# Fitting a helical minibinder to a bacterial TIR domain

This site on a bacterial TIR domain-containing protein sets exposed aromatic and aliphatic side chains beside charged groups and loop backbone. A binder has to cover the greasy surface without stranding polar groups that give up their water. All structures and outcomes here are computed, and no affinity has been measured.

Target sequence: MARAQVFISYSGHDAFEANLLQYAIETMLAAEGVTAWAYQRDQARSEKDIAAALKQNVRESIATIFLVSPATLEGGAAQWMELAYADAFEVKTFILLHHLEYRELRAREHGVPPLLIASQCNAALEWKNIVGDIRSLVRGVHHP

Starting binder, 78 residues: MKNYEKVAKLLVKKAKEKGMSDEDAKELAEVFKRAVEEDGKEVAMEEIGKVFVDLAENTDISLEDISEIREEYEKEKQ

Predicted structure:
């Protein structure tokens, strides 16, 4: 059975938290064959075209999780590019807020891509809802 | 030395705030402590991850909770 990949987008300042989320997703969804791709662990150091590799990794993923924190708002250009890729490829996108509330995100709207304002904005405590949604997506049994 | 005790106490406190029993919280803190002692320096991501997932099954623990613990650990290492 082919494995399903989830792409995790994050600021380098949040690498620890992103790798922890990667571990949790792979552990909790092991039975579903889900893997999580995160730059720090998974990007080959020999890669000569990092931007193309990131674009392809988003394209191959069944979903993306964007870990959005104050560090993202201050210098998350790479994350914004990955969000644009996910949108262009119609890859399911989940926003997970970290040390940031939705109202703070909205308050900085001139510095935040409109695309980031999505129905899947999740507070930090709601991270397990994302795991459940990914499980449903992989199983393909949900018929709303 | 002092830093792993503080991290263990904080983990126990967080676990109890999130609804884990005293006994389960102490057991997970002991796993955390053992991982630190065996490594001699840093708790491996896998050990922290195991604790996090175990707590997540029964509590509302989040990445923010773990970040707070890690920040305290980093302060004590210096």
């Amino acid at each position: 059975m082919a494995r399903a990949q989830v792409f995790i987008s994050y600021s380098g300042h949040d690498a620890f938290e992103a790798n922890l989320l990667q571990y949790a997703i792979e552990t909790m969804l092991a039975a579903e064959g889900v893997t999580a791709w995160a730059y720090q662990r998974d990007q080959a150091r020999s890669e000569k075209d990092i931007a193309a590799a990131l674009k392809q990794n988003v394209r191959e993923s069944i979903a993306t999780i964007f870990l959005v924190s104050p560090a993202t708002l201050e210098g998350g250009a790479a994350q914004w590019m990955e969000l644009a890729y996910a949108d262009a490829f119609e890859v399911k996108t989940f926003i997970l807020l970290h040390h940031l509330e939705y109202r703070e995100l909205r308050a900085r709207e001139h510095g935040v891509p409109p695309l980031l304002i999505a129905s899947q904005c999740n507070a930090a405590l709601e991270w397990k809802n994302i795991v459940g949604d990914i499980r449903s997506l992989v199983r393909g049994v949900h018929h709303p | 030395m002092k830093n792993y005790e503080k991290v263990a106490k904080l983990l126990v406190k967080k676990a109890k705030e999130k609804g884990m029993s005293d006994e389960d919280a102490k057991e997970l803190a002991e796993v955390f402590k053992r991982a630190v002692e065996e490594d001699g320096k840093e708790v491996a991501m896998e050990e922290i991850g195991k604790v996090f997932v175990d707590l997540a099954e029964n509590t509302d623990i989040s990445l923010e909770d773990i970040s707070e613990i890690r920040e305290e650990y980093e302060k004590e290492k210096q």

The binder's helix 3 lies across target Phe16, Leu20, Tyr23, Ala24 and Trp127. The following loop runs beside target residues 124 to 128, and helix 4 reaches target Glu17, His98 and His99. Each trial mutates the parent, the best binder so far. Mutations come in groups, so individual contributions are inferred.

## Trial 1

Glu46 to Asp and Gly49 to Ile alter helix 3 residues that graze target Tyr23, while Thr59 to Tyr alters a loop residue whose backbone bonds to target Lys128. Predicted binding is much weaker. No reliable complex emerges, though β-branched isoleucine may crowd the helix against the target.

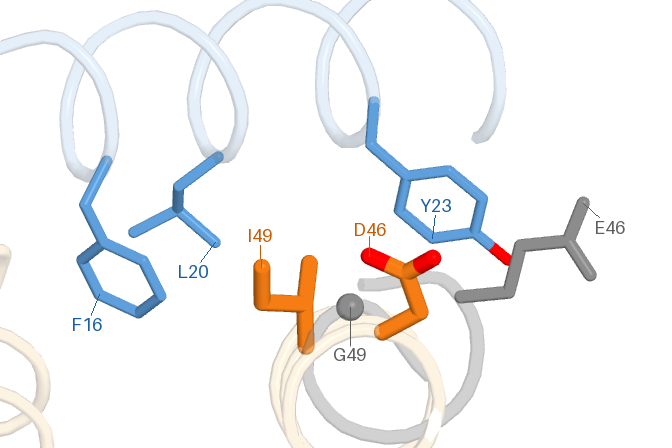
Gly49 to Ile and Glu46 to Asp near target Phe16, Leu20 and Tyr23, with old side chains gray, new ones orange and target residues blue. Here and below, any dashes link polar atoms that lie close in one sampled model; only those that persist from model to model count as bonds in the text.

## Trial 2

Ile48 to Trp changes a contact with target Phe16, Thr59 to Val revisits the loop beside target Lys128, and Glu23 to Lys lies off the interface in helix 2. The calculation favors the set, which becomes the parent. Trp48 still meets Phe16, and its broad ring may cover it better. That could offset losing both position 59's backbone bond and binder Arg70's salt bridge to target Glu17.

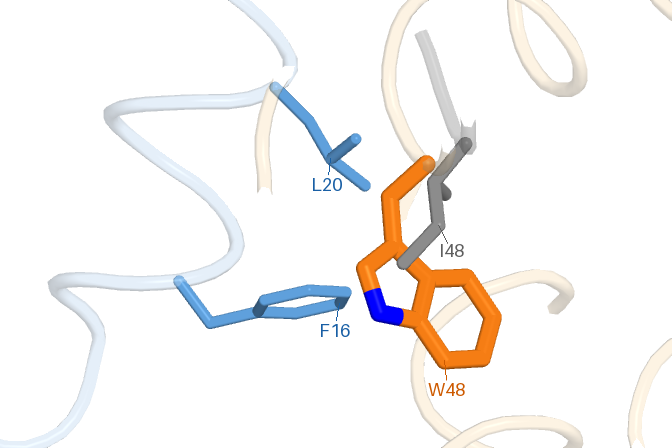
Ile48 to Trp beside target Phe16 and Leu20.

## Trial 3

Ala56 to Gln, Ser62 to Trp and Glu64 to Tyr enlarge residues touching target Trp127, Leu125 and His99, respectively. They are expected to hurt badly. The binder's placement becomes uncertain, perhaps because the stretch around its loop cannot absorb so much bulk.

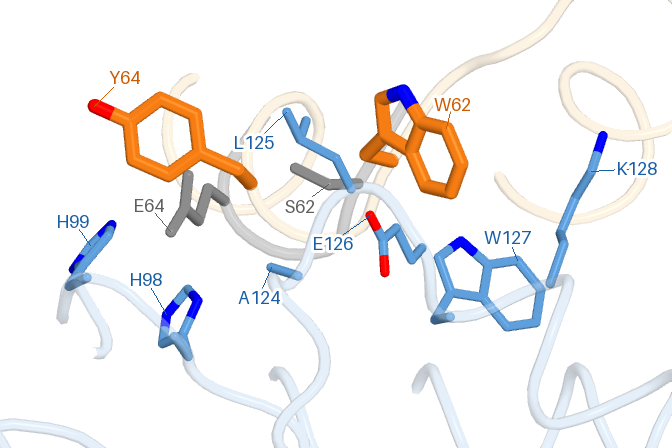
Glu64 to Tyr and Ser62 to Trp near target His98, His99 and residues 124 to 128.

## Trial 4

Met45 to Val, Gly49 to Met and Phe52 to Leu reshape helix 3 where it faces target Leu20; Phe52 also reaches target Ala24 and Trp127. Computed binding drops sharply. Met49 spreads over target Phe16, Asn19, Leu20 and Tyr23, but Val45 loses contact and Leu52 meets only Phe16. The new packing apparently cannot replace the old.

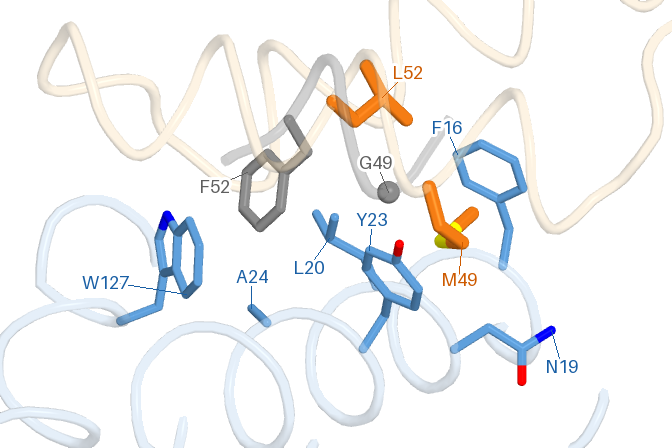
Gly49 to Met and Phe52 to Leu with target Phe16, Leu20, Tyr23 and Trp127.

## Trial 5

Met45 to Asp, Gly49 to Gln, Val53 to Gln and Ala56 to Asp change the helix face covering target Phe16, Leu20, Tyr23 and Trp127. The calculation strongly disfavors them. It finds no dependable arrangement, plausibly because polar groups shed water here without gaining partners.

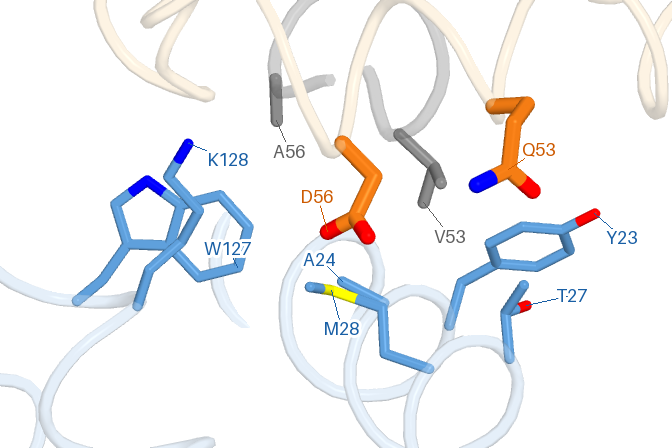
Ala56 to Asp and Val53 to Gln, overlaid on the parent's pose, near target Tyr23, Ala24 and Trp127.

## Trial 6

Leu63 to Phe changes a contact with target Glu17 and Leu20, and Glu64 to Val replaces a residue bonded to target His99's backbone. Val59 to Ala and Ser62 to Thr sit near target Lys128 and Leu125. Predicted binding is weaker. Phe63 leaves Leu20 but reaches target Leu21, Leu67, Leu96 and Trp127, while Val64 only skims the histidines. The lost hydrogen bond may outweigh the wider packing.

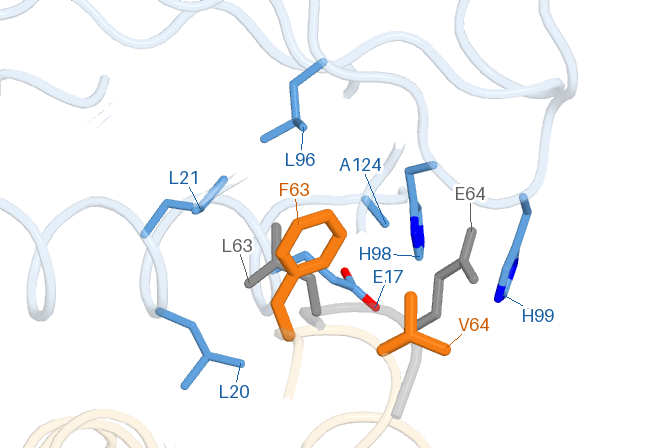
Leu63 to Phe and Glu64 to Val near target Glu17, Leu96, His98 and His99.

## Trial 7

Lys50 to His, Ala56 to Leu and Ser62 to Gln change residues next to target Tyr23, Trp127 and Leu125, respectively. Computed binding goes down. His50 gains a hydrogen bond to Tyr23, but the backbone bonds from binder positions 56 and 61 to target Lys128 and Trp127 disappear. The larger side chains may displace the loop.

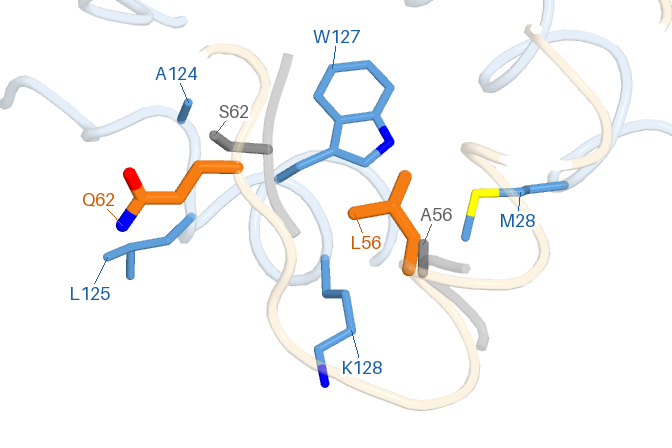
Ala56 to Leu and Ser62 to Gln beside target Leu125, Trp127 and Lys128.

## Trial 8

Val53 to Leu alters a contact with target Tyr23, Ala24 and Thr27, while Asp60 to Ile and Ser62 to Leu alter loop residues near target Leu125. Predicted binding falls steeply. Without a trustworthy pose the cause is unclear, but leucine may fit poorly in valine's space.

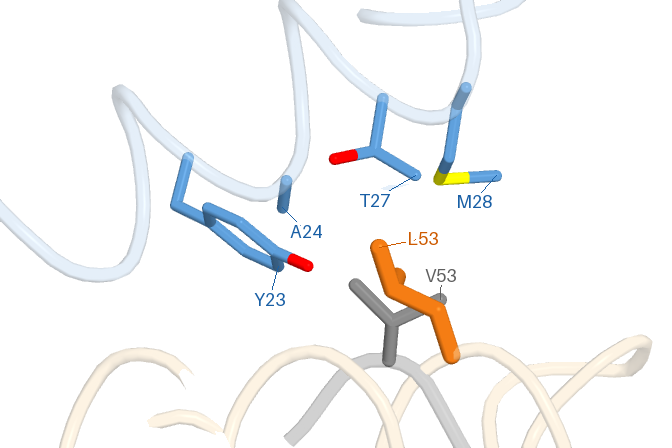
Val53 to Leu facing target Tyr23, Ala24, Thr27 and Met28.

## Trial 9

Glu46 to Lys and Lys50 to Arg lie at the edge of target Tyr23. Ile61 to Arg and Glu64 to Pro replace residues bonded to target Trp127 and His99. A large loss of binding is predicted, with no settled complex. Proline lacks both a backbone NH and glutamate's carboxylate, so it may disturb this end of helix 4.

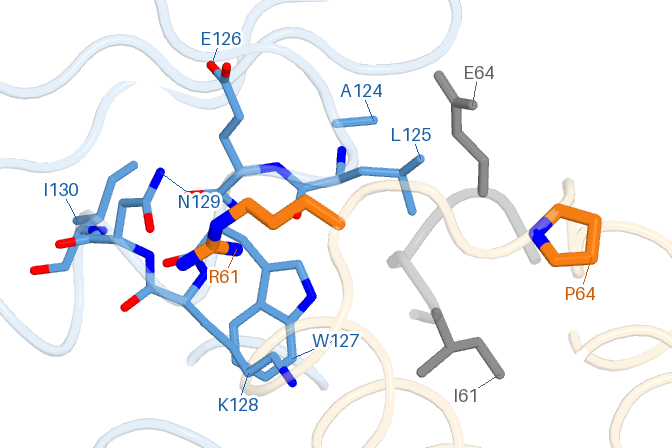
Glu64 to Pro and Ile61 to Arg, overlaid on the parent's pose, beside target residues 124 to 130.

## Trial 10

Gly49 to Lys adds a side chain near target Leu20 and Tyr23, Arg70 to Lys changes a contact with target Phe16, and Glu72 to Leu lies off the interface. Predicted binding is stronger, and all three carry forward. Lys70 keeps Phe16, and Lys49 rests against Leu20 and Tyr23, probably using its methylenes while its charge stays solvated. Methionine also made contacts here in a disfavored set, so filling the space is no guarantee.

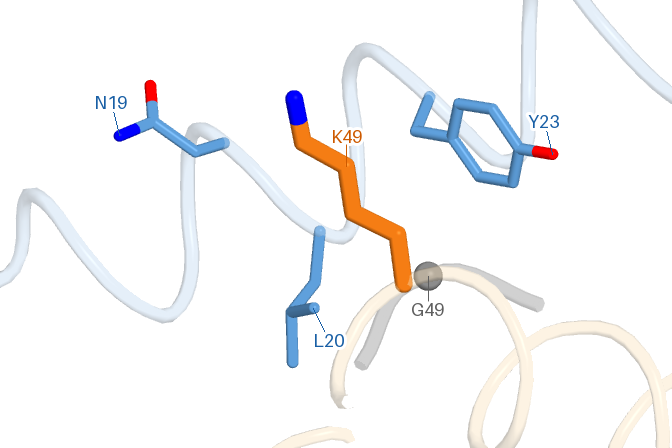
Gly49 to Lys beside target Asn19, Leu20 and Tyr23.

## Trial 11

Phe52 to Val and Ile61 to Ala shrink residues contacting target Trp127. Ser67 to Thr alters a hydrogen-bond partner of target Glu17, and Lys70 to Arg a neighbor of target Phe16. The set is heavily disfavored by the calculation. No convincing pose remains, and removing the phenyl ring may hollow out the interface.

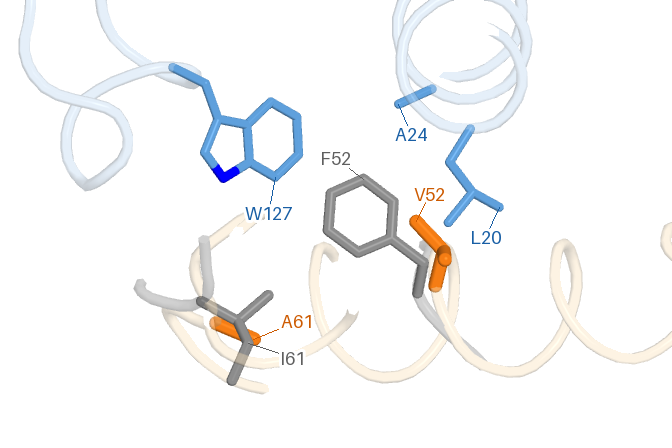
Phe52 to Val and Ile61 to Ala near target Leu20, Ala24 and Trp127.

## Trial 12

Phe52 to Tyr and Ile61 to Val again change partners of target Trp127, and Glu64 to Arg changes the residue against target His98 and His99. These mutations are expected to hurt. Tyr52 preserves the packing and adds a hydrogen bond to Trp127, so the cost may lie elsewhere. Val61 and Arg64 lose their hydrogen bonds, and the parent's salt bridge from Asp60 to target Lys128 breaks.

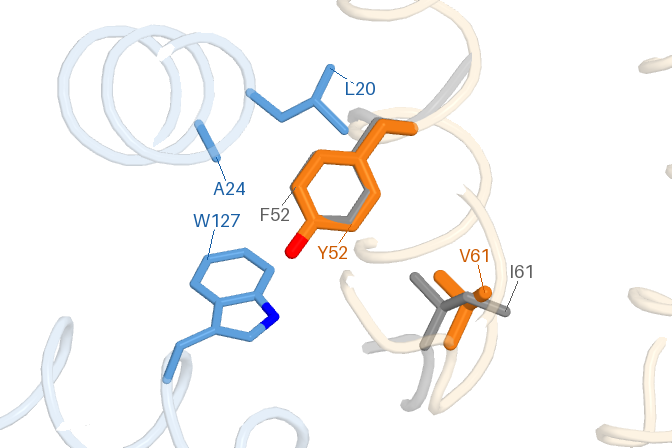
Phe52 to Tyr and Ile61 to Val with target Leu20, Ala24 and Trp127.

## Trial 13

Ala56 to Ile, Ser62 to Pro and Lys70 to His replace residues touching target Trp127, Leu125 and Phe16, respectively. Computed binding is far lower. Those contacts survive, but binder Phe52 slips from target Ala24 and Trp127 toward Phe16, and the Asp60 salt bridge is lost. Bulk at 56 may shift helix 3.

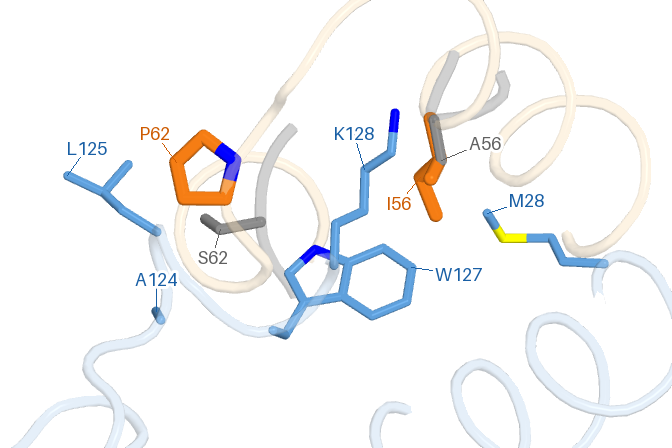
Ala56 to Ile and Ser62 to Pro beside target Leu125, Trp127 and Lys128.

## Trial 14

Val53 to Ile and Ala56 to Ile enlarge residues against target Ala24 and Trp127, and Lys70 to Arg sits by target Phe16. Predicted binding weakens greatly. Ile56 now touches Ala24, which binder Ile53 and Phe52 both lose, and binder Met45 leaves target Asn19 and Leu20. The isoleucines seem to prop the helix away.

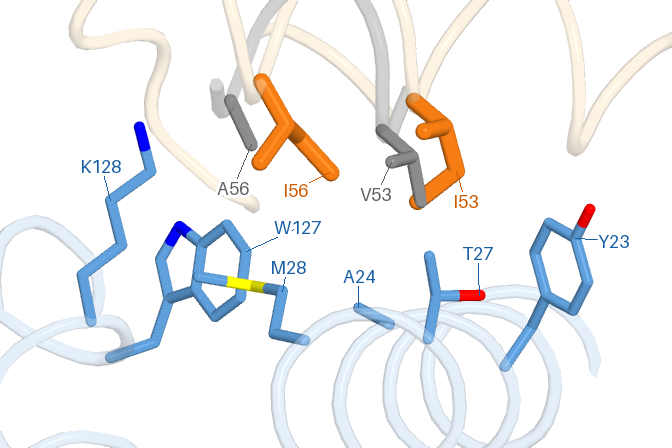
Ala56 to Ile and Val53 to Ile facing target Tyr23, Ala24 and Trp127.

## Trial 15

Phe52 to Gln and Ile61 to Val alter contacts with target Trp127, Glu64 to Leu one with target His99, and Glu57 to Asn a glancing one with target Thr27 and Met28. The calculation goes strongly against them and cannot place the binder reliably. Losing both the aromatic ring and the carboxylate is a plausible cause.

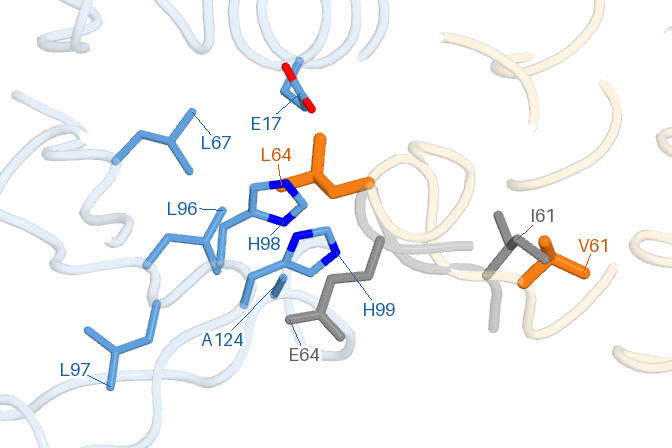
Glu64 to Leu and Ile61 to Val near target Leu96, His98 and His99.

## Trial 16

Met45 to Leu, Trp48 to Asn and Lys70 to Tyr replace residues surrounding target Phe16, while Val53 to Phe faces target Tyr23 and Ala24. Computed binding plunges. The pose is unresolved, but Asn48 probably covers Phe16 poorly, and Phe53 may be too large.

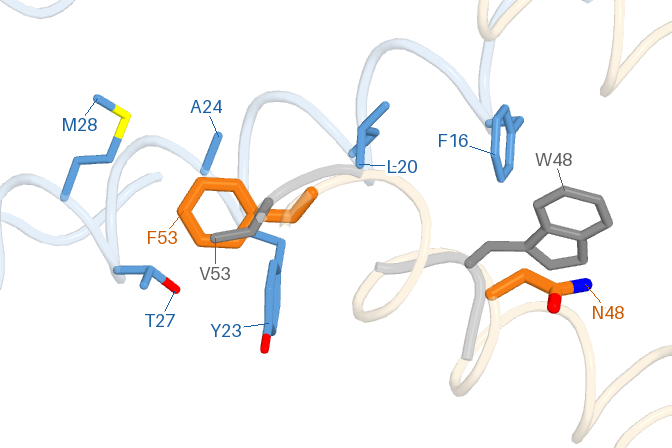
Val53 to Phe and Trp48 to Asn with target Phe16, Tyr23 and Ala24.

## Trial 17

Glu46 to Gln and Lys50 to Glu change residues currently without steady contacts. Ser62 to Thr and Ile66 to Met change neighbors of target Leu125 and Leu20. The set is expected to help and becomes the parent. Gln46 and Glu50 brush target Tyr23, Thr62 brushes target Glu126 and Trp127, and binder Lys49 gains target Asn19. Flexible Met66 may fit Leu20 better, but these modest shifts do not clearly explain the gain.

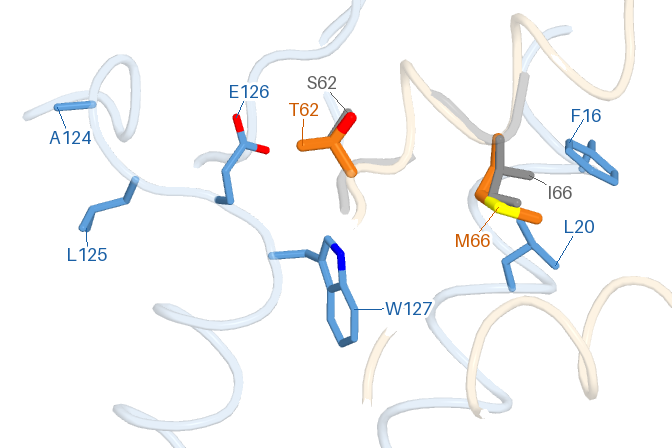
Ile66 to Met and Ser62 to Thr near target Leu20, Glu126 and Trp127.

## Trial 18

Trp48 to Phe, Val53 to Tyr and Leu63 to Trp alter contacts with target Phe16, Ala24 and Leu20, and Asp60 to Glu lengthens target Lys128's salt-bridge partner. Predicted binding is far weaker. No credible complex forms, possibly because the rings at 53 and 63 overfill their sites.

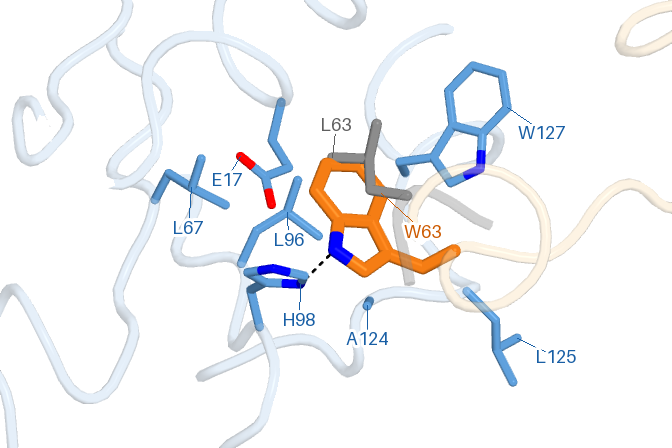
Leu63 to Trp near target Glu17, Leu96, His98 and Trp127.

## The resulting binder

The best design combines the mutations of trials 2, 10 and 17. Its predicted binding is much stronger than the starting binder's, and its interface is modelled with confidence.

Final sequence: MKNYEKVAKLLVKKAKEKGMSDKDAKELAEVFKRAVEEDGKEVAMQEWKEVFVDLAENVDITLEDMSEIKELYEKEKQ

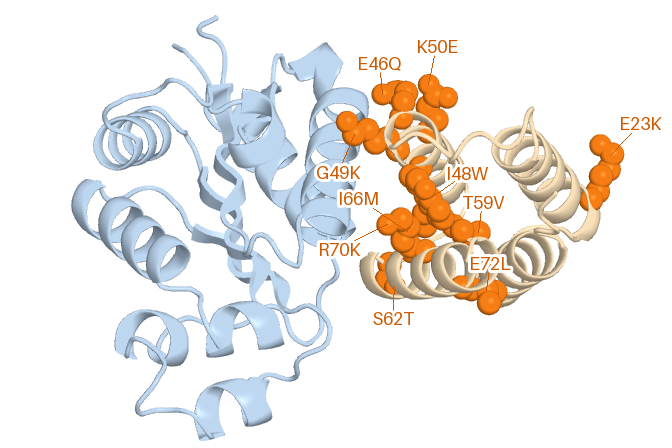
The final complex, with the target pale blue, the binder pale orange and side chains that differ from the start as orange spheres.

## What the target wants

The predictions favor a closely fitted nonpolar face. Binder Met45, Trp48 and Lys70 surround target Phe16, while Leu63 and Met66 cover target Leu20. An aromatic ring at binder position 52 spans target Leu20, Ala24 and Trp127, flanked by compact Val53 and Ala56. Binder Lys49 lays a long, charge-tipped chain along target Asn19 and Tyr23.

The favored design also keeps its polar anchors. The backbones of binder Ala56 and Val59 bond to target Lys128, and that of Ile61 to target Trp127. Binder Asp60 pairs with target Lys128, Glu64 with the backbone of target His99, and Ser67 with target Glu17. Small serine or threonine suits binder position 62.

The calculations argue against enlarging binder positions 53, 56 or 63, removing the ring at 52, or replacing Ile61 or Glu64, although each was tried only alongside other mutations. Extra contacts tend not to pay when the existing packing or hydrogen bonds are lost to make them.